Designing a nanobody against a nitroreductase family protein

The target is a nitroreductase family protein from Paenibacillaceae.

Target sequence: MKLADYLMDWRNVTQFQDRPVARELVLEVLNDAVWAPNHGLREPWRFVYVDQEGMQAMRQLQQPSPAHLLIIAKEDEDPHRRDEDLAAVCCLVANFELLAREKRLGTRRSMPDWIYDPELRKRFGIRPNERIAVVLDLGHIDPAADGTPAAADRISLELL

Starting nanobody: QVQLAESGGGLVQAGGSLRLSCAASGRSISEYNMGWFRQAPGKERDFVAGILASNGTTYYADSVKGRFTITRDNYKNTLYLQMDSLKPEDTAVYYCKGLQVDPRTFDTTSVWGQGTLVTVSS

Modelled complex:
């Protein structure tokens, strides 16, 4: 298992409460997450929120969860700007996940193969100069799943 | 849509103080994460200070921490930047910014003021 695979598994929530996620909570966390500094001030992101009414489209695509958020990145024709923009979107996602955790809103991040399917891109309104960067499954989590001391051991290993 | 207008810039000697204002109109400032940025000649626009709409948490660039204070007055619909212990390297055009995710579309909206010049002389 690559180190990146371990880091992804460590962050992803395995269990959500059987409880709806309020649209207003997601907006509150997003409003804070998009404020975090990004290089270049280009703000190369867009969002598609899928609540329980939109869930039919997601049932065959994702594991069940109370809500989904699609994180969209602008794809600049210049490869350098495209890389900078994707990096900025990933920083926004990390900020969203940390801020959501403070409100006991858990995330399950994935980059499933379907985000590249031309028909599904069209269905979700993805433009030719955009991509789905990640899919976030959202749900409330229990506080006890949160504060594990395993982070101390990982820091001593980390990061070279 | 919100409109922002900065004021309070001017010439000040090193070690002095200045207070910038950013008056908002059209929409309430409480709907936005608000911030100050600055642009020195020949440089990119840099973050100075910000305040979150959700809980009022403030953030500062390391270069101004302890010297500058951001505050917000929702009644007057105005953002402030108190700048103390000013240094020549603080010379720049200072800009006010508002940022939110539109609750209807989930699109990001950011709005800038026109800027106010601060010159700090030695």
């Amino acid at each position: 298992m690559k180190l990146a695979d371990y880091l992804m598994d460590w962050r992803n929530v395995t269990q959500f409460q059987d409880r709806p996620v309020a649209r207003e909570l997601v907006l509150e966390v997003l409003n804070d997450a998009v404020w975090a500094p990004n290089h270049g001030l280009r703000e190369p992101w867009r969002f598609v929120y899928v609540d329980q009414e939109g869930m039919q489209a997601m049932r065959q695509l994702q594991q069940p969860s109370p809500a989904h958020l699609l994180i969209i990145a602008k794809e600049d024709e210049d490869p350098h700007r495209r890389d900078e923009d994707l990096a900025a979107v990933c920083c926004l996602v990390a900020n969203f996940e940390l801020l959501a955790r403070e409100k006991r809103l858990g995330t399950r991040r994935s980059m499933p193969d379907w985000i590249y399917d031309p028909e599904l891109r069209k269905r979700f309104g993805i433009r030719p100069n955009e991509r789905i960067a990640v899919v976030l499954d959202l749900g409330h989590i229990d506080p006890a799943a949160d504060g594990t001391p395993a982070a101390a051991d990982r820091i001593s290993l980390e990061l070279l | 849509q919100v409109q922002l207008a900065e004021s309070g810039g001017g010439l000040v000697q090193a070690g002095g103080s200045l207070r910038l204002s950013c008056a908002a109109s059209g929409r309430s400032i409480s709907e936005y994460n608000m911030g100050w940025f600055r642009q020195a000649p020949g440089k990119e626009r840099d973050f100075v200070a910000g305040i979150l709409a959700s809980n009022g948490t403030t953030y500062y660039a390391d270069s101004v921490k302890g010297r500058f204070t951001i505050t917000r007055d929702n009644y007057k619909n105005t953002l402030y930047l108190q700048m103390d212990s000013l240094k020549p390297e603080d010379t720049a055009v200072y800009y006010c910014k508002g940022l939110q995710v539109d609750p209807r579309t989930f699109d990001t909206t950011s709005v800038w003021g026109q800027g106010t010049l601060v010159t700090v002389s030695s």

Every structure and effect on binding described here is a computational prediction, plausible but not measured.

1. What do S54P and V101A together do to the interaction with the target? They are predicted to loosen it, so the starting design stays. In that design, S54 in CDR2 hydrogen-bonds to target D32, while V101 in CDR3 rests against target L30, N31 and V34 and makes a backbone hydrogen bond to N31. The mutant cannot be placed reliably on the target. Losing the serine hydroxyl or the valine's bulk could each be responsible.

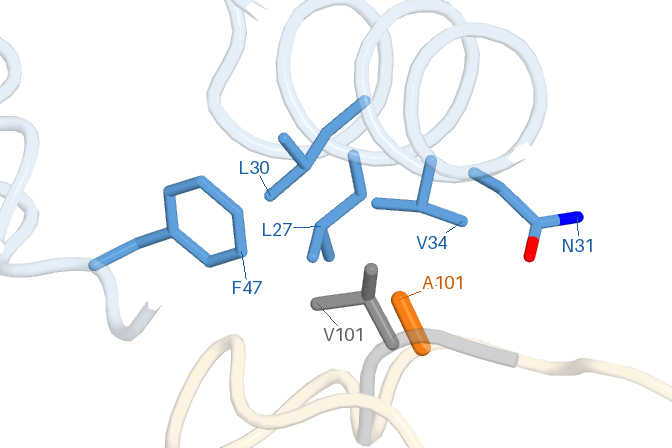
V101A near target L27, L30, N31, V34 and F47, with the old side chain gray, the new one orange and target residues blue. Dashes in these pictures mark polar contacts in a single prediction; a bond that most other predictions lack is treated as absent in the text.

2. Does F106L improve or worsen binding? It worsens predicted binding and is dropped. This CDR3 phenylalanine lies against target R23, L27, L30, F47 and Y49, a largely hydrophobic patch where helix meets strand. With leucine, the binding position becomes uncertain, perhaps because a smaller, nonaromatic side chain covers too little of the patch.

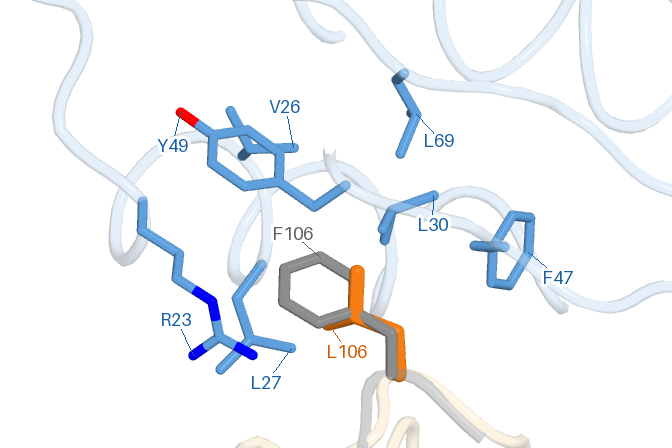
F106L among target R23, V26, L27, L30, F47, Y49 and L69.

3. Does the I51V mutant bind better or worse than the best design so far? Neither; it is predicted to be about the same, and I51 stays. Either side chain at this CDR2 position only grazes target W35, so one methyl group probably matters little. The binder's framework F47 gains contact with target W35, to no evident benefit.

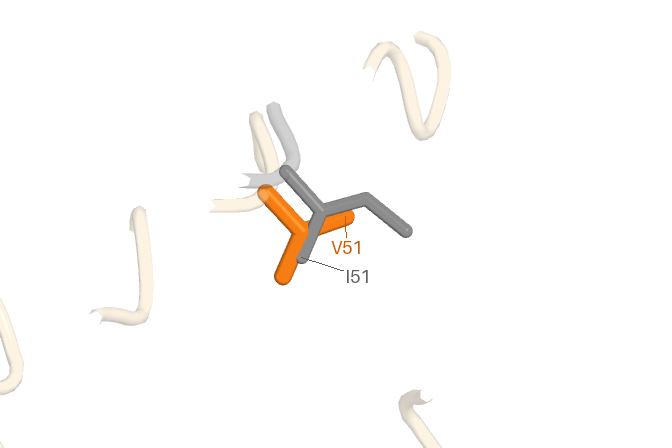
I51V, with no target residue close enough to draw.

4. Would the nanobody bind better or worse after N33D and L52I? Worse, by prediction, and neither is kept. N33 in CDR1 hydrogen-bonds to the backbone of target N31 and leans on target W35, while L52 in CDR2 meets target D32 and W35. No dependable arrangement emerges for the mutant. Aspartate lacks asparagine's hydrogen-bond donor and isoleucine branches differently from leucine, so either edit might disturb this area.

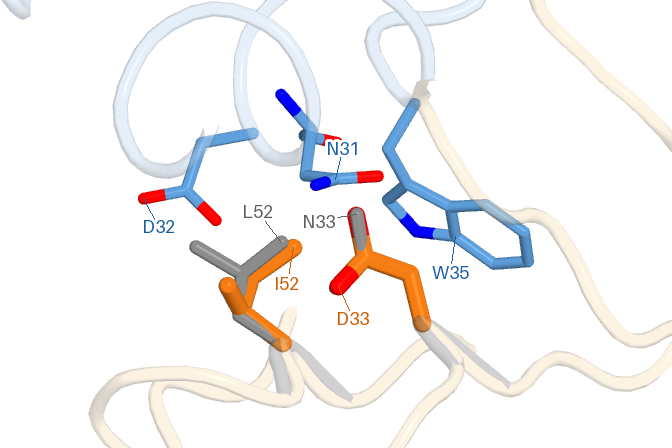
N33D and L52I laid onto the earlier design's pose, beside target N31, D32 and W35.

5. Is Q100R a neutral change as far as binding goes? Yes, it is modelled as neutral, and Q100 stays. Glutamine and arginine at this CDR3 position both just brush target N31, so the added charge seems to find no partner.

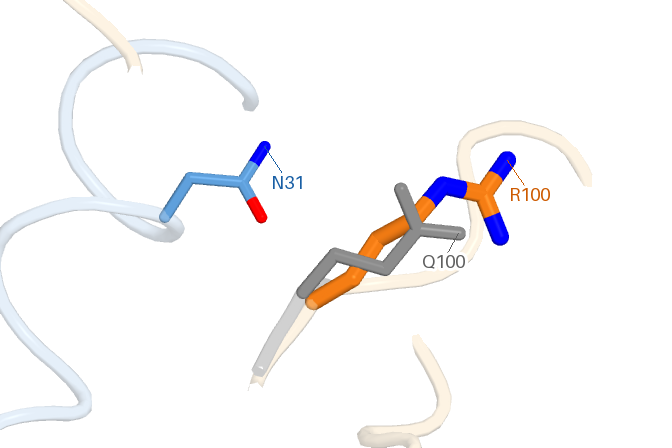
Q100R beside target N31.

6. Consider M34R with F106V. Does the pair raise, lower or preserve binding? It lowers computed binding and is set aside. The binder's M34, in CDR1, hardly reaches target W35, whereas F106 covers the hydrophobic patch. The mutant's contacts are unresolved. Valine may be too small, as leucine seems to be, but arginine at a position that usually faces the nanobody's core could also hurt.

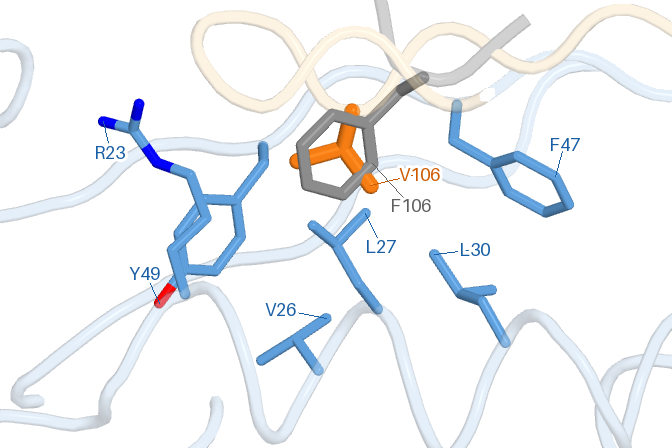
F106V among target R23, V26, L27, L30, F47 and Y49.

7. What does L52W do to the interaction? It is expected to loosen it, so leucine stays. This CDR2 leucine fits against target D32 and W35, and the tryptophan mutant has no convincing fit. The space there may be too tight for a large ring.

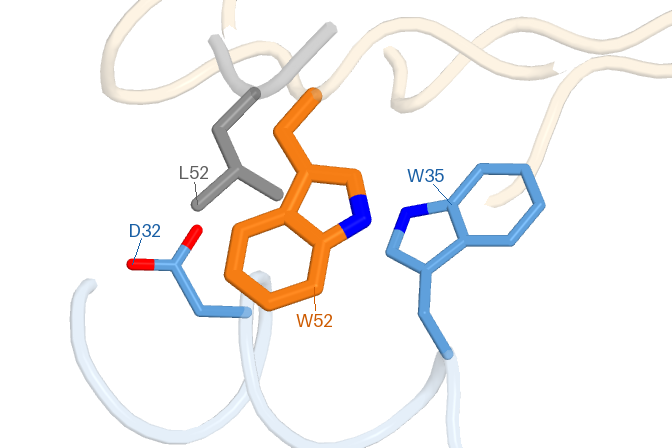
L52W beside target D32 and W35.

8. Do N33K and T108I improve or worsen binding? They worsen it in the prediction, and both are dropped. Lysine replaces the short amide that bonds to the target's N31 backbone and touches its W35. Isoleucine replaces a CDR3 threonine in faint contact with target V34, E43, W45 and F47. With no trustworthy placement of the mutant, the two effects cannot be told apart.

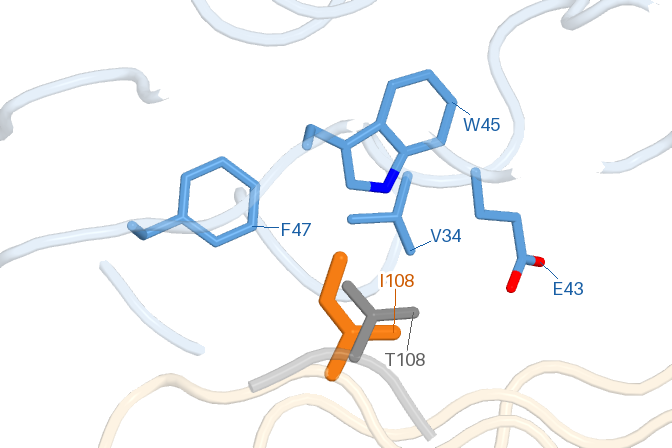
T108I near target V34, E43, W45 and F47.

9. Does the K97I mutant bind better or worse than the best design so far? Better; predicted binding improves, and K97I is carried forward. The CDR3 lysine forms a salt bridge with target E43, while isoleucine only skims target W35, so the contacts do not explain the gain. One possibility is that partly burying the lysine's charge costs more than the salt bridge returns.

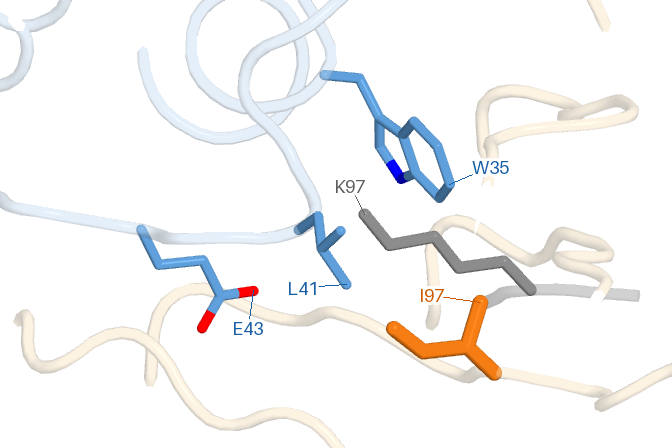
K97I near target W35, L41 and E43.

10. Would the nanobody, now carrying I97, bind better or worse after D107W? Worse, according to the prediction, so D107 remains. This CDR3 aspartate sits at the edge of contact with target R46 and F47, and the mutant has no clear binding position. Tryptophan may crowd the loop, or a negative charge near the target's arginine may be useful.

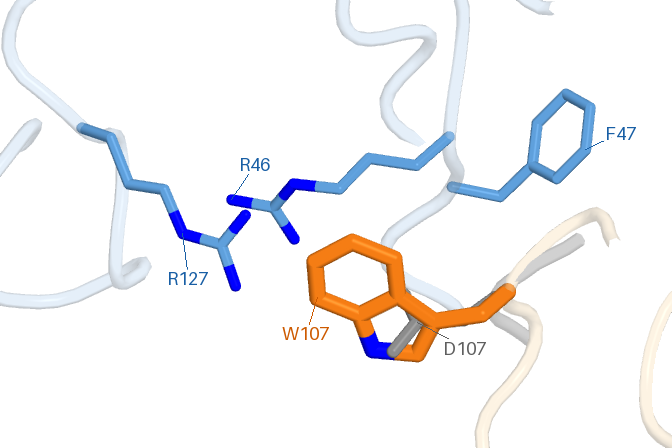
D107W near target R46, F47 and R127.

11. Is N33R with F106L a neutral change? No, it is predicted to be strongly detrimental, and neither edit is kept. The pair removes both the amide that bonds to target N31 and the ring covering the hydrophobic patch, and the new contacts cannot be established. F106L alone hurts the starting design; the larger loss here suggests N33R adds harm, though the background also differs.

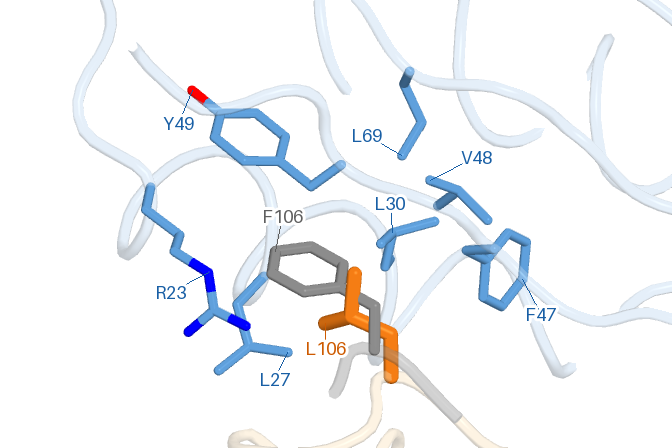
F106L among target R23, L27, L30, F47, V48, Y49 and L69.

12. Consider Y59E. Does it raise, lower or preserve binding? It raises predicted binding greatly and joins K97I in the best design so far. The CDR2 tyrosine has no lasting contact with the target, but glutamate lies against H39 in a target loop and hydrogen-bonds to it, a natural pairing of carboxylate and histidine. The binder's F37 also gains contact with target H39, and its I97 and L99 with target G40, while its R45 leaves target L41. The target loop appears to sit more snugly overall.

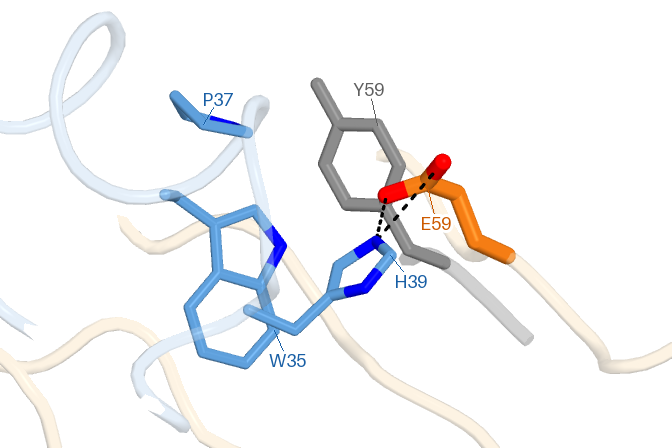
Y59E near target W35, P37 and H39.

13. What do I97K and V101Y do to the interaction? They loosen it sharply in the prediction and are discarded. In CDR3, I97 touches target G40, and V101 nestles against target L30, N31 and V34. The mutant's placement is unreliable. Tyrosine may be too large for the valine's site, but the returning lysine could equally account for the loss.

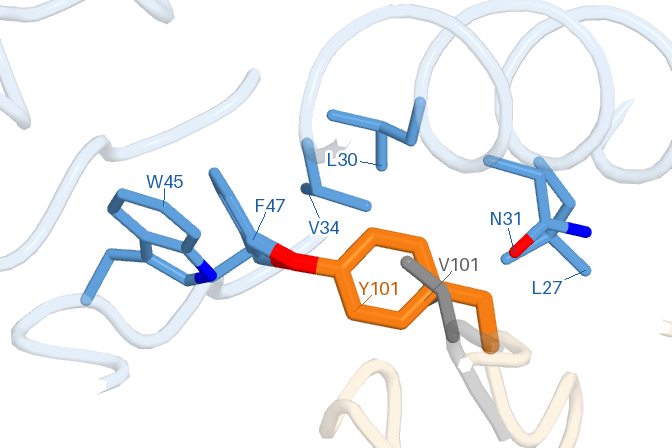
V101Y near target L27, L30, N31, V34, W45 and F47.

14. Does I97K alone improve or worsen binding? It worsens predicted binding greatly, so I97 stays. Lysine regains its salt bridge with target E43 in place of the contact with target G40. The binder's L52, L99 and T108 also lose their respective contacts with target D32, G40 and V34, suggesting that lysine compromises the wider fit. This edit suffices for a large loss, which leaves the effect of V101Y unknown.

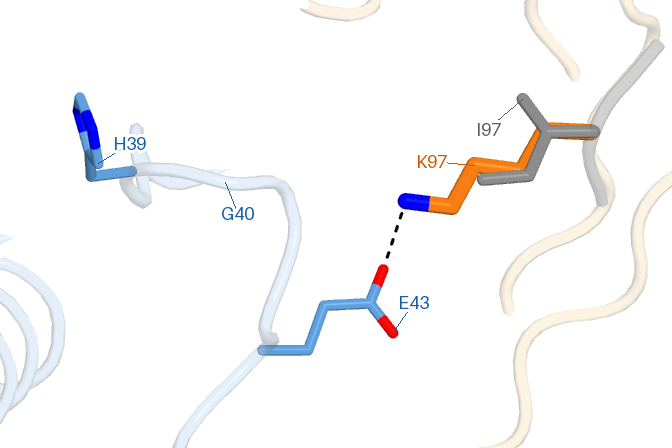
I97K near target H39, G40 and E43.

15. Does the mutant with Q100R and F106W bind better or worse than the best design so far? Better; computed binding improves, and both edits are carried forward. R100, like glutamine, only brushes target N31. W106 keeps the phenylalanine's partners and extends to target V26 and L69. The binder's D107 gains contact with target R46, while its R104 loses a backbone hydrogen bond to target R23. Since Q100R is neutral in the starting design, fuller coverage of the patch is the likelier cause, although F106W is not tested alone.

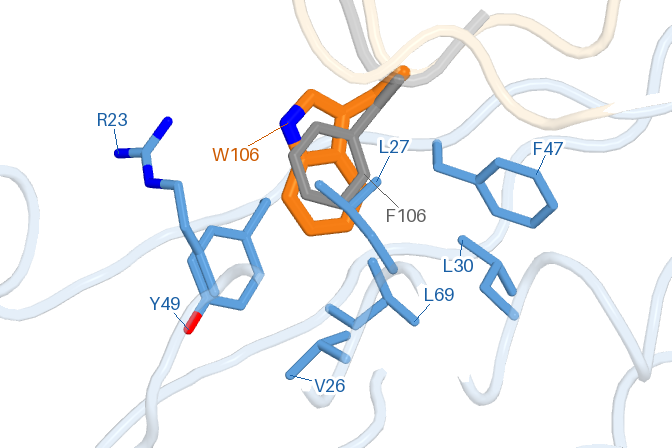
F106W among target R23, V26, L27, L30, F47, Y49 and L69.

16. Would the nanobody bind better or worse after D102E? Neither; binding is expected to be similar, and D102 stays. This CDR3 aspartate has no consistent target partner, and the longer glutamate scarcely reaches target L27. The binder's D107 loses contact with target R46, apparently at little cost.

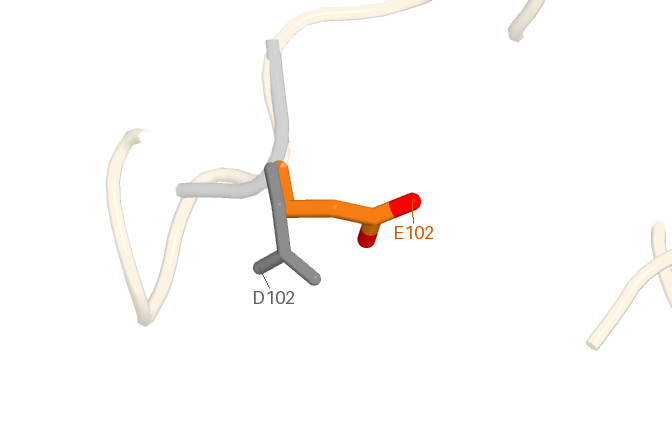
D102E, with no target residue close enough to draw.

17. Is S54K a neutral change for binding? No, it is predicted to be detrimental, and serine stays. The CDR2 serine's hydrogen bond to target D32 gives way to contact and a salt bridge with target E28, but the new lysine also sits near target K103. The lost bond and the repulsion between like charges probably outweigh the new pairing.

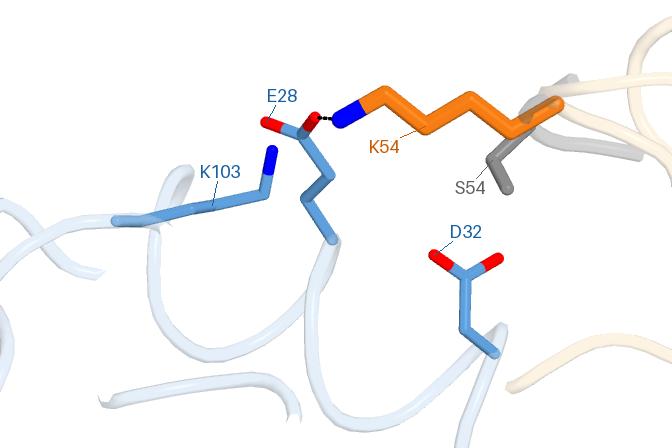
S54K near target E28, D32 and K103.

The best design overall carries Y59E, K97I, Q100R and F106W. It is predicted to bind far better than the starting nanobody, with a confidently modelled interface.

Final nanobody: QVQLAESGGGLVQAGGSLRLSCAASGRSISEYNMGWFRQAPGKERDFVAGILASNGTTEYADSVKGRFTITRDNYKNTLYLQMDSLKPEDTAVYYCIGLRVDPRTWDTTSVWGQGTLVTVSS

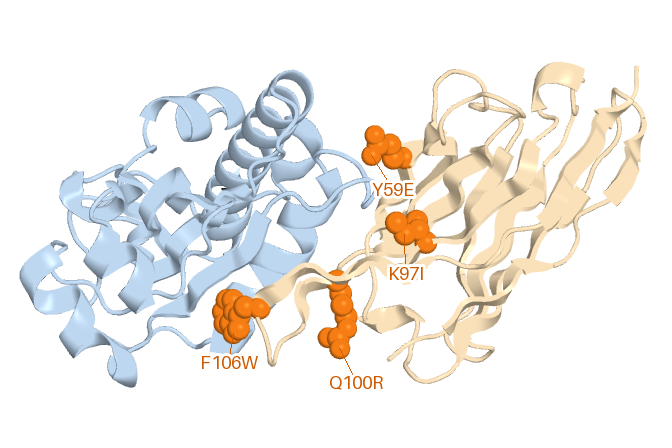
The final complex, with the target pale blue, the binder pale orange and side chains that differ from the start as orange spheres.

What does this target want from a binder? The predictions favor a large aromatic side chain at binder position 106, with tryptophan covering the patch around target L27, L30, F47 and Y49. At the target's loop, they favor glutamate at binder position 59 to bond with H39, and isoleucine over lysine at position 97 beside G40. The binder's F37, L99, S110 and W112 also hold this loop. Along the target helix bearing N31, D32, V34 and W35, they support keeping the binder's small polar N33 and S54 and its moderately sized hydrophobic L52 and V101, though N33 and V101 are only ever changed alongside other edits.

The predictions argue against a smaller aliphatic residue at binder position 106, tryptophan at 52 or 107, and lysine at 54 or 97, even where it forms a salt bridge. The edits tried singly at the peripheral positions 51, 100 and 102 make little predicted difference.